Reshaping a minibinder against exodeoxyribonuclease III

The starting design is a 63-residue minibinder whose four strands lie against exodeoxyribonuclease III from Vulcanisaeta distributa, or possibly one domain of it. All structures and binding effects here are computed, not measured, and may be mistaken.

Target sequence: MTLTKIRPISIIKGLGIKEFDAEGRVITVEFNDFYVVNAYFPRAGDDLSRLSFKMSFCTAIERFLVNLRSGKPVIVCGGDFNIARDRIDSSFWDEKHPGLTPEERAWLNQFLKEGFIDTFRELHPSAKVFTWRSYRERWRAMRIDYCIVSEELRNKVTKAEVLSDVEGSDHVPVMIEINNED

Starting binder: DPRTVTIERGENSLTVLRRLIVPELGVVVDLVVTIEQERNAKGRVKTTTRLVAHKRPLTPADQ

Backbone model:
């Protein structure tokens, strides 16, 4: 059996926008059949002083992802979005807390409506599971790490999991499995 | 550069490890992409892609 068509073709560092690329937050690996994007979204800050910057980053990466998708399917895995979509995605609820603001949630939910799938929520509609838990305030936990695929991959995703038993971080890994047959 | 993609090839598989170290923010982002292929009796190729991502703090061992 031979590996034919599957190899990394290119690596794209950043979004191509100096303002957002100074901190090394985004990397994209191109394969024959899809792009794989890993992204670390800025936090809005405890006082929300960086909310405006975060929303500008969200707009920029959305345009980047939509543009990539015009060429091939897109997989974003781990995207630490620093956003919990809804109440089921947080152990607490405060719309002035970074990651829970209406602006952040609206952006992420609207981005998904552009033809992108939150794979974990697609496969586990009712699961209350978190990807991050505060070390200092153990009752604070949120689902803020995502594997998102463009919708043409929806029916090829066979697993989406949060690996809650992995230690060593205040975040746990996220995972998807995609199956394709030619 | 520690943000470089590392590739391991097997007979029927490819593993791509991407480690992004962001020292200014004190974090490491691990991404492991494992691609496995299998050919059935009719010559069709089934491809299984598994992606695992983990954000973790930077440690002295990463430096």
């Amino acid at each position: 059996m031979t590996l034919t068509k599957i190899r990394p073709i290119s690596i794209i560092k950043g979004l191509g926008i100096k303002e957002f690329d100074a901190e090394g937050r985004v990397i994209t690996v191109e394969f024959n059949d899809f792009y794989v994007v890993n992204a670390y979204f800025p936090r809005a800050g405890d006082d929300l002083s960086r909310l405006s910057f975060k929303m500008s980053f969200c707009t920029a990466i959305e345009r980047f992802l939509v543009n990539l998708r015009s060429g091939k399917p897109v997989i974003v895995c781990g995207g630490d979005f620093n956003i919990a979509r809804d109440r089921i995605d947080s152990s607490f609820w405060d719309e002035k807390h970074p990651g829970l603001t209406p602006e952040e949630r609206a952006w992420l939910n609207q981005f998904l409506k552009e033809g992108f799938i939150d794979t974990f929520r697609e496969l586990h509609p009712s699961a209350k599971v978190f990807t991050w838990r505060s070390y200092r305030e153990r009752w604070r936990a949120m689902r803020i790490d995502y594997c998102i695929v463009s919708e043409e991959l929806r029916n090829k995703v066979t697993k989406a999991e949060v690996l809650s038993d992995v230690e060593g971080s205040d975040h746990v890994p996220v995972m998807i499995e995609i199956n394709n047959e030619d | 550069d520690p943000r470089t993609v590392t590739i391991e090839r097997g007979e029927n598989s490819l593993t791509v490890l991407r480690r992004l170290i962001v020292p200014e923010l004190g974090v490491v982002v691990d991404l492991v992409v494992t691609i496995e292929q299998e050919r059935n009796a009719k010559g069709r190729v089934k491809t299984t892609t598994r992606l695992v991502a983990h954000k973790r703090p930077l440690t002295p061992a990463d430096q």

The binder's fourth strand pairs backbone to backbone with the target stretch from Val174 to Asp182. Binder Leu31 and Leu51 rest against target Cys77, and binder Lys55 forms a salt bridge with target Asp80. Each variant makes its swaps in the binder, building on the best design so far, and is compared with that design.

1. Q: What comes of histidine in place of Arg3 and phenylalanine in place of Val52? A: Predicted affinity hardly moves, and neither swap is kept. Arg3 has no steady partner, whereas histidine reaches target Lys13, Gly24 and Ile27. Position 52 trades target Met175 for Leu163. The swaps could each be neutral, or they could cancel.

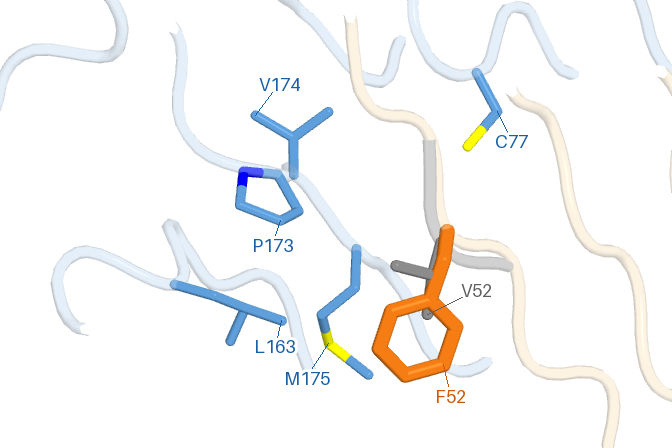
Phenylalanine (orange) in place of Val52 (gray), with target residues including Leu163 and Met175 in blue. Only one of the repeated predictions is pictured each time, with dashes for its possible hydrogen bonds; the text goes by what most predictions agree on, which may be fewer bonds.

2. Q: What about valine in place of Arg3? A: This is predicted to improve binding and is carried forward. Valine settles against target Gly24, while binder Arg18 gains a hydrogen bond to target Asn38. Valine's branched side chain suits strands, so it may steady the first strand against the target.

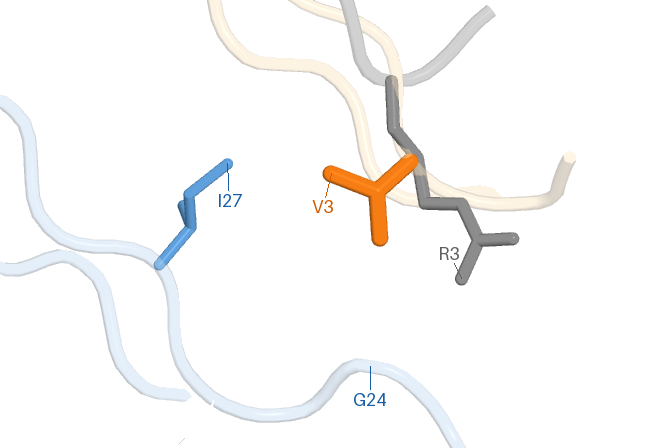
Valine in place of Arg3, with target Gly24 and Ile27.

3. Q: How does tyrosine in place of Glu11 fare? A: Predicted affinity falls, so glutamate stays. From its loop, Glu11 touches target Met1 and hydrogen-bonds to its backbone. Tyrosine finds no lasting partner, which suggests that a small polar anchor has been lost.

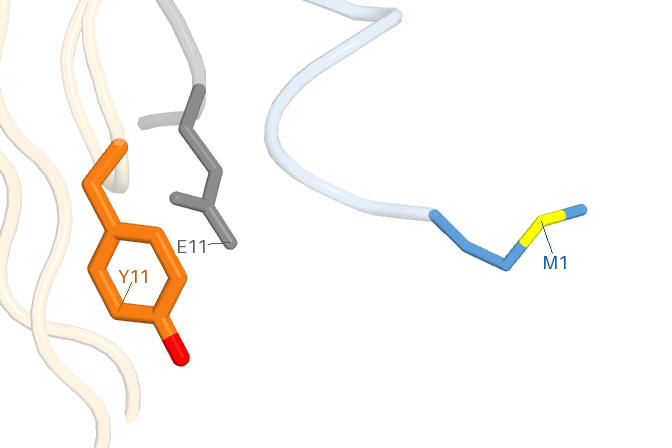
Tyrosine in place of Glu11, with target Met1.

4. Q: What follows from valine in place of Leu14 and glutamine in place of Val22? A: This second-strand pair is predicted to weaken binding and is dropped. Leu14 reaches target Ile6 and Arg7, but the shorter valine does not. Position 22 shifts from target Tyr40 to Glu23. Lost packing is a plausible cause, though neither swap is tested alone.

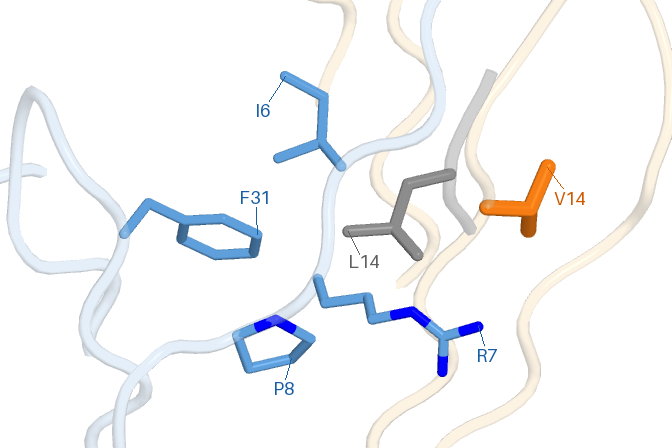
Valine in place of Leu14, with target Ile6, Arg7, Pro8 and Phe31.

5. Q: Does methionine in place of Glu38 matter? A: It is predicted to impair binding and is set aside. On the third strand, Glu38 only grazes target Leu3, and methionine holds no steady contact. So small a difference does not explain the result.

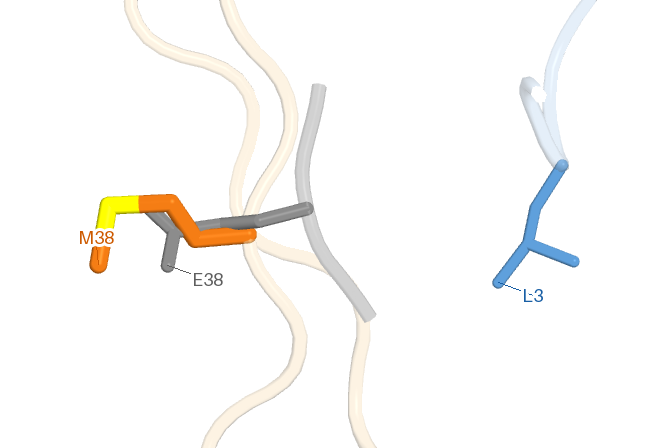
Methionine in place of Glu38, with target Leu3.

6. Q: What happens with glutamate in place of both Arg9 and Leu25? A: Predicted binding stays about level, and neither is adopted. Position 9 exchanges a hydrogen bond to the backbone of target Ile6 for a salt bridge with target Arg7. In a loop, Glu25 pairs with target Arg25 and hydrogen-bonds to target Tyr40, which leucine simply leans on. The cost of drawing charges out of water may offset these gains.

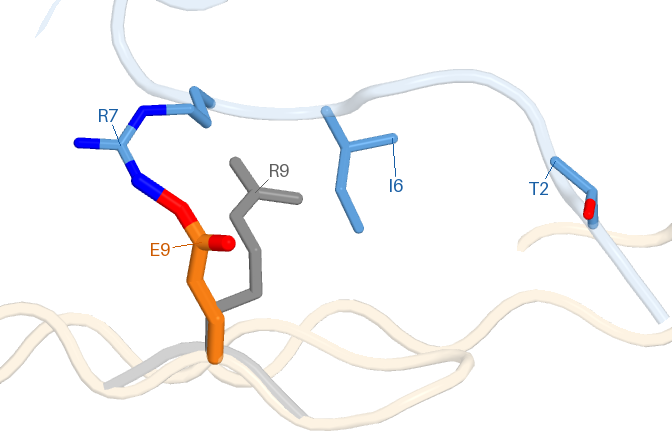
Glutamate in place of Arg9, with target Thr2, Ile6 and Arg7.

7. Q: And glutamate in place of Arg9 alone? A: Predicted affinity is again little changed, so arginine remains. The salt bridge to target Arg7 forms once more, apparently worth about as much as the hydrogen bond it replaces.

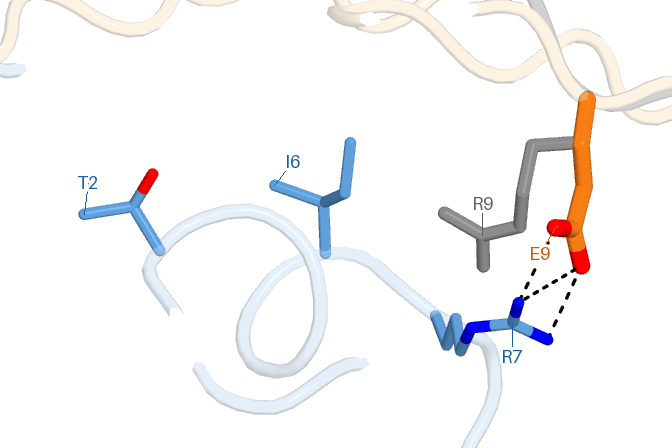
Glutamate in place of Arg9 as a single swap, with target Thr2, Ile6 and Arg7.

8. Q: What does asparagine in place of Arg39 do? A: Predicted affinity falls, and the swap is discarded. On the third strand, arginine lies against target Leu3, while asparagine merely brushes it and target Met1. Binder Val22 and Val29 also lose touch with target Tyr40. Arginine's long carbon stem may supply packing that asparagine cannot.

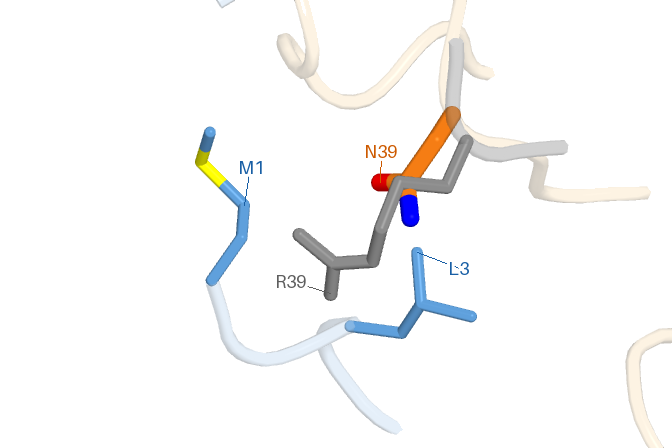
Asparagine in place of Arg39, with target Met1 and Leu3.

9. Q: How does the fourth strand take leucine in place of His54? A: The swap is predicted to weaken binding, so histidine stays. Both side chains meet target His171, Val172 and Pro173, but only histidine hydrogen-bonds to the backbone of His171. That polar link probably matters, although some distant packing is lost too.

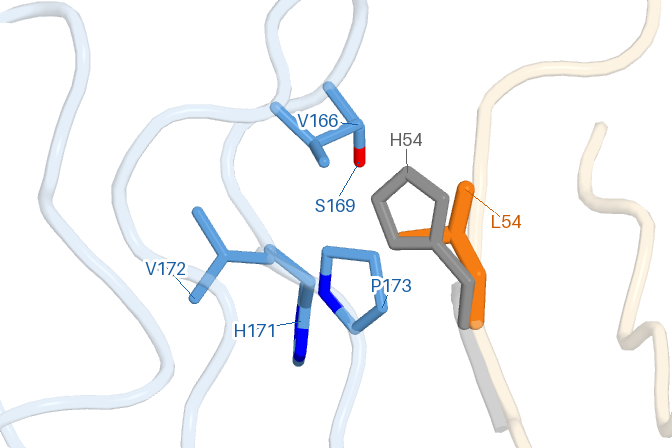
Leucine in place of His54, with target residues including His171, Val172 and Pro173.

10. Q: What about leucine in place of Glu38 with proline in place of Arg39? A: Predicted affinity falls steeply, and both are rejected. Neither new residue keeps the old contact with target Leu3. Proline lacks a backbone amide hydrogen and may distort the third strand, but its share of the loss cannot be separated from leucine's.

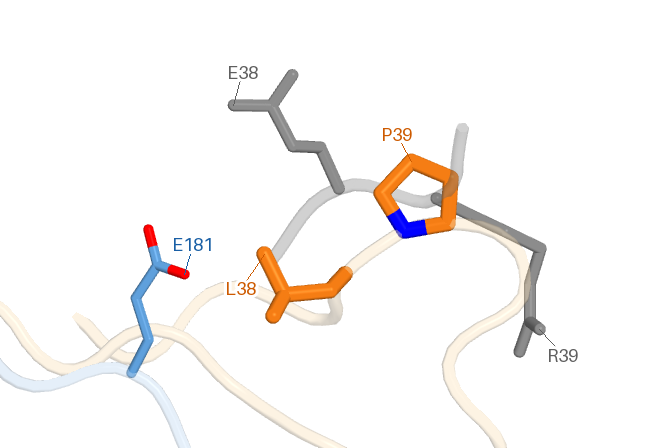
Leucine in place of Glu38 and proline in place of Arg39, with target Glu181 and the old binder overlaid on the new pose.

11. Q: Is anything altered by threonine in place of Val27? A: It is predicted to impair binding and is not retained. Neither side chain steadily touches the target in this comparison, so direct contacts offer no explanation. Binder Lys55 loses its packing against target Asp80, hinting at an indirect effect of the new hydroxyl on the third strand.

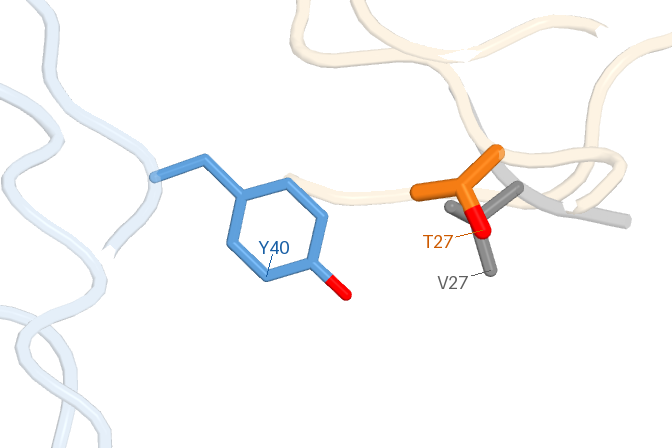
Threonine in place of Val27, with target Tyr40.

12. Q: What results from leucine in place of Arg18 and glutamine in place of Val22? A: Predicted affinity rises, and both join Val3 in the best design so far. Leucine gives up arginine's hydrogen bond to target Gly24, keeps contact with target Ile27 and Asn38, and adds the nonpolar target Val29 and Val36. Glutamine retains valine's contact with target Tyr40 and hydrogen-bonds to the backbone of target Glu23 and Gly24. Each seems suited to its surroundings, but the credit belongs to the pair.

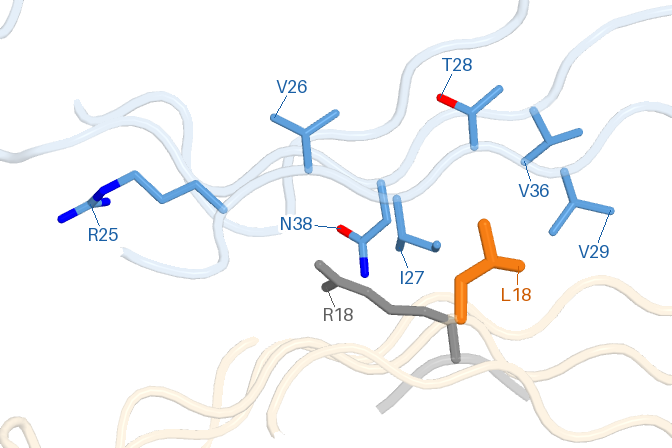
Leucine in place of Arg18, with target residues including Ile27, Val29, Val36 and Asn38.

13. Q: How about alanine in place of Leu18 and histidine in place of Leu25? A: Predicted binding is much the same, and both leucines stay. Alanine keeps the backbone hydrogen bond to target Asn38 but loses leucine's packing. Histidine only skims target Arg25 and Tyr40, where Leu25 rests on the tyrosine. The previous gain may therefore owe more to removing arginine or adding glutamine than to leucine's bulk.

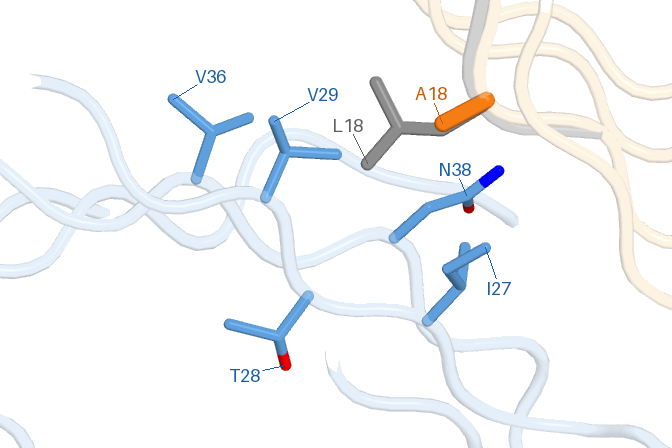
Alanine in place of Leu18, with target residues including Ile27, Val29, Val36 and Asn38.

14. Q: What is the effect of valine in place of Thr48? A: Predicted affinity holds roughly steady, and threonine remains. Thr48 touches target Glu177 and hydrogen-bonds to target Asn179, while valine makes only glancing contact with them. That bond appears to contribute little.

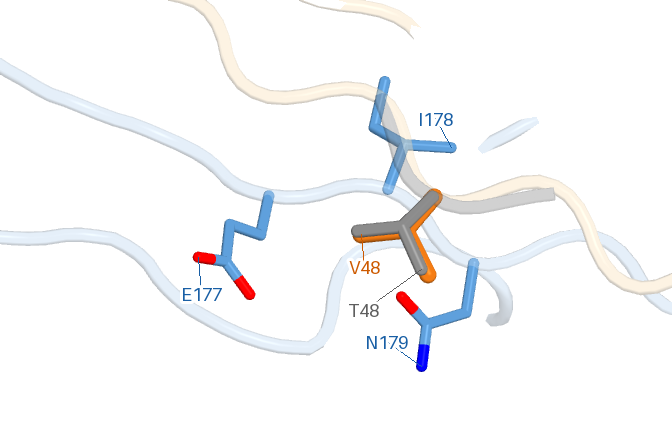
Valine in place of Thr48, with target Glu177, Ile178 and Asn179.

15. Q: What changes with isoleucine in place of Val45? A: Predicted binding scarcely differs, so valine stays. Contact with target Leu3 goes, but the backbone pairing with target Asp182 persists and may be this position's main contribution.

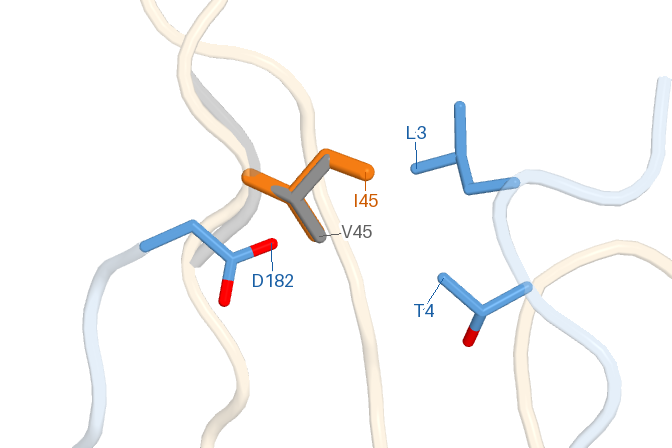
Isoleucine in place of Val45, with target Leu3, Thr4 and Asp182.

16. Q: How do methionine in place of Gln37 and isoleucine in place of Leu51 fare? A: They leave predicted affinity about even and are not taken up. Like the residues they replace, methionine meets target Leu3 and Ile6, and isoleucine meets target Val36, Ile75, Cys77 and Ile176. Similar size probably preserves the fit.

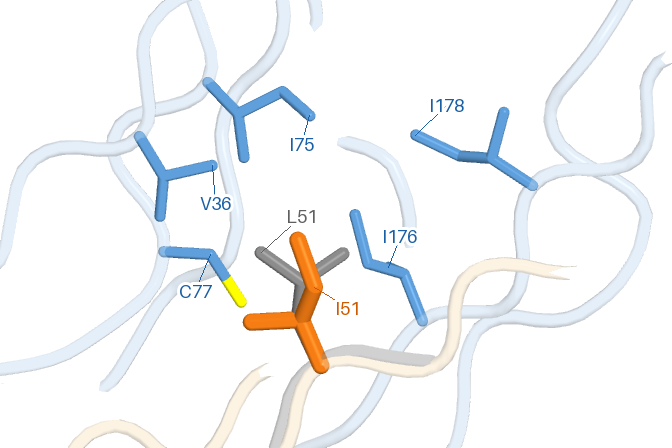
Isoleucine in place of Leu51, with target residues including Val36, Ile75, Cys77 and Ile176.

The best design overall is variant 12, with valine in place of Arg3, leucine in place of Arg18 and glutamine in place of Val22. Together these swaps are predicted to strengthen binding greatly over the start, and the interface is modelled with confidence.

Final binder: DPVTVTIERGENSLTVLLRLIQPELGVVVDLVVTIEQERNAKGRVKTTTRLVAHKRPLTPADQ

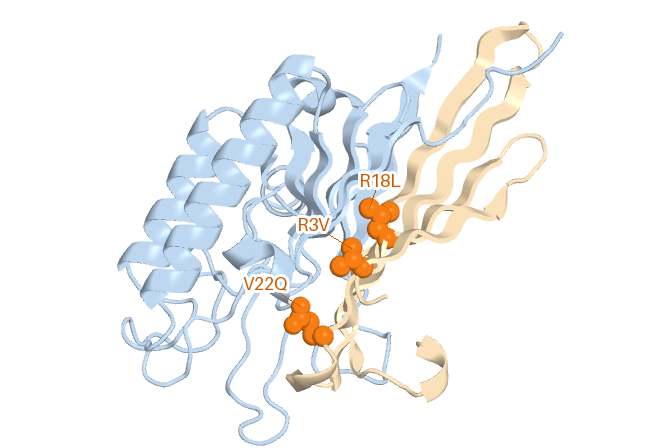
The final complex, with the target pale blue, the binder pale orange and side chains that differ from the start as orange spheres.

The predictions favor a binder that pairs its fourth strand with the target through the backbone at positions 45, 47, 49, 51 and 53, with nonpolar side chains at 31 and 51 covering target Val36 and Cys77. Histidine is preferred to leucine at binder position 54, beside the salt-bridging Lys55, which is never varied. Elsewhere in the binder they favor valine at 3, and leucine at 18 together with a hydrogen-bonding glutamine at 22, though alanine at 18 appears tolerable.

Near the target's amino terminus, the predictions favor keeping binder Glu11, Glu38, Arg39 and probably Leu14. They disfavor threonine at 27 and, most strongly, leucine at 38 combined with proline at 39. Extra salt bridges to target Arg7 and Arg25 bring no clear predicted gain.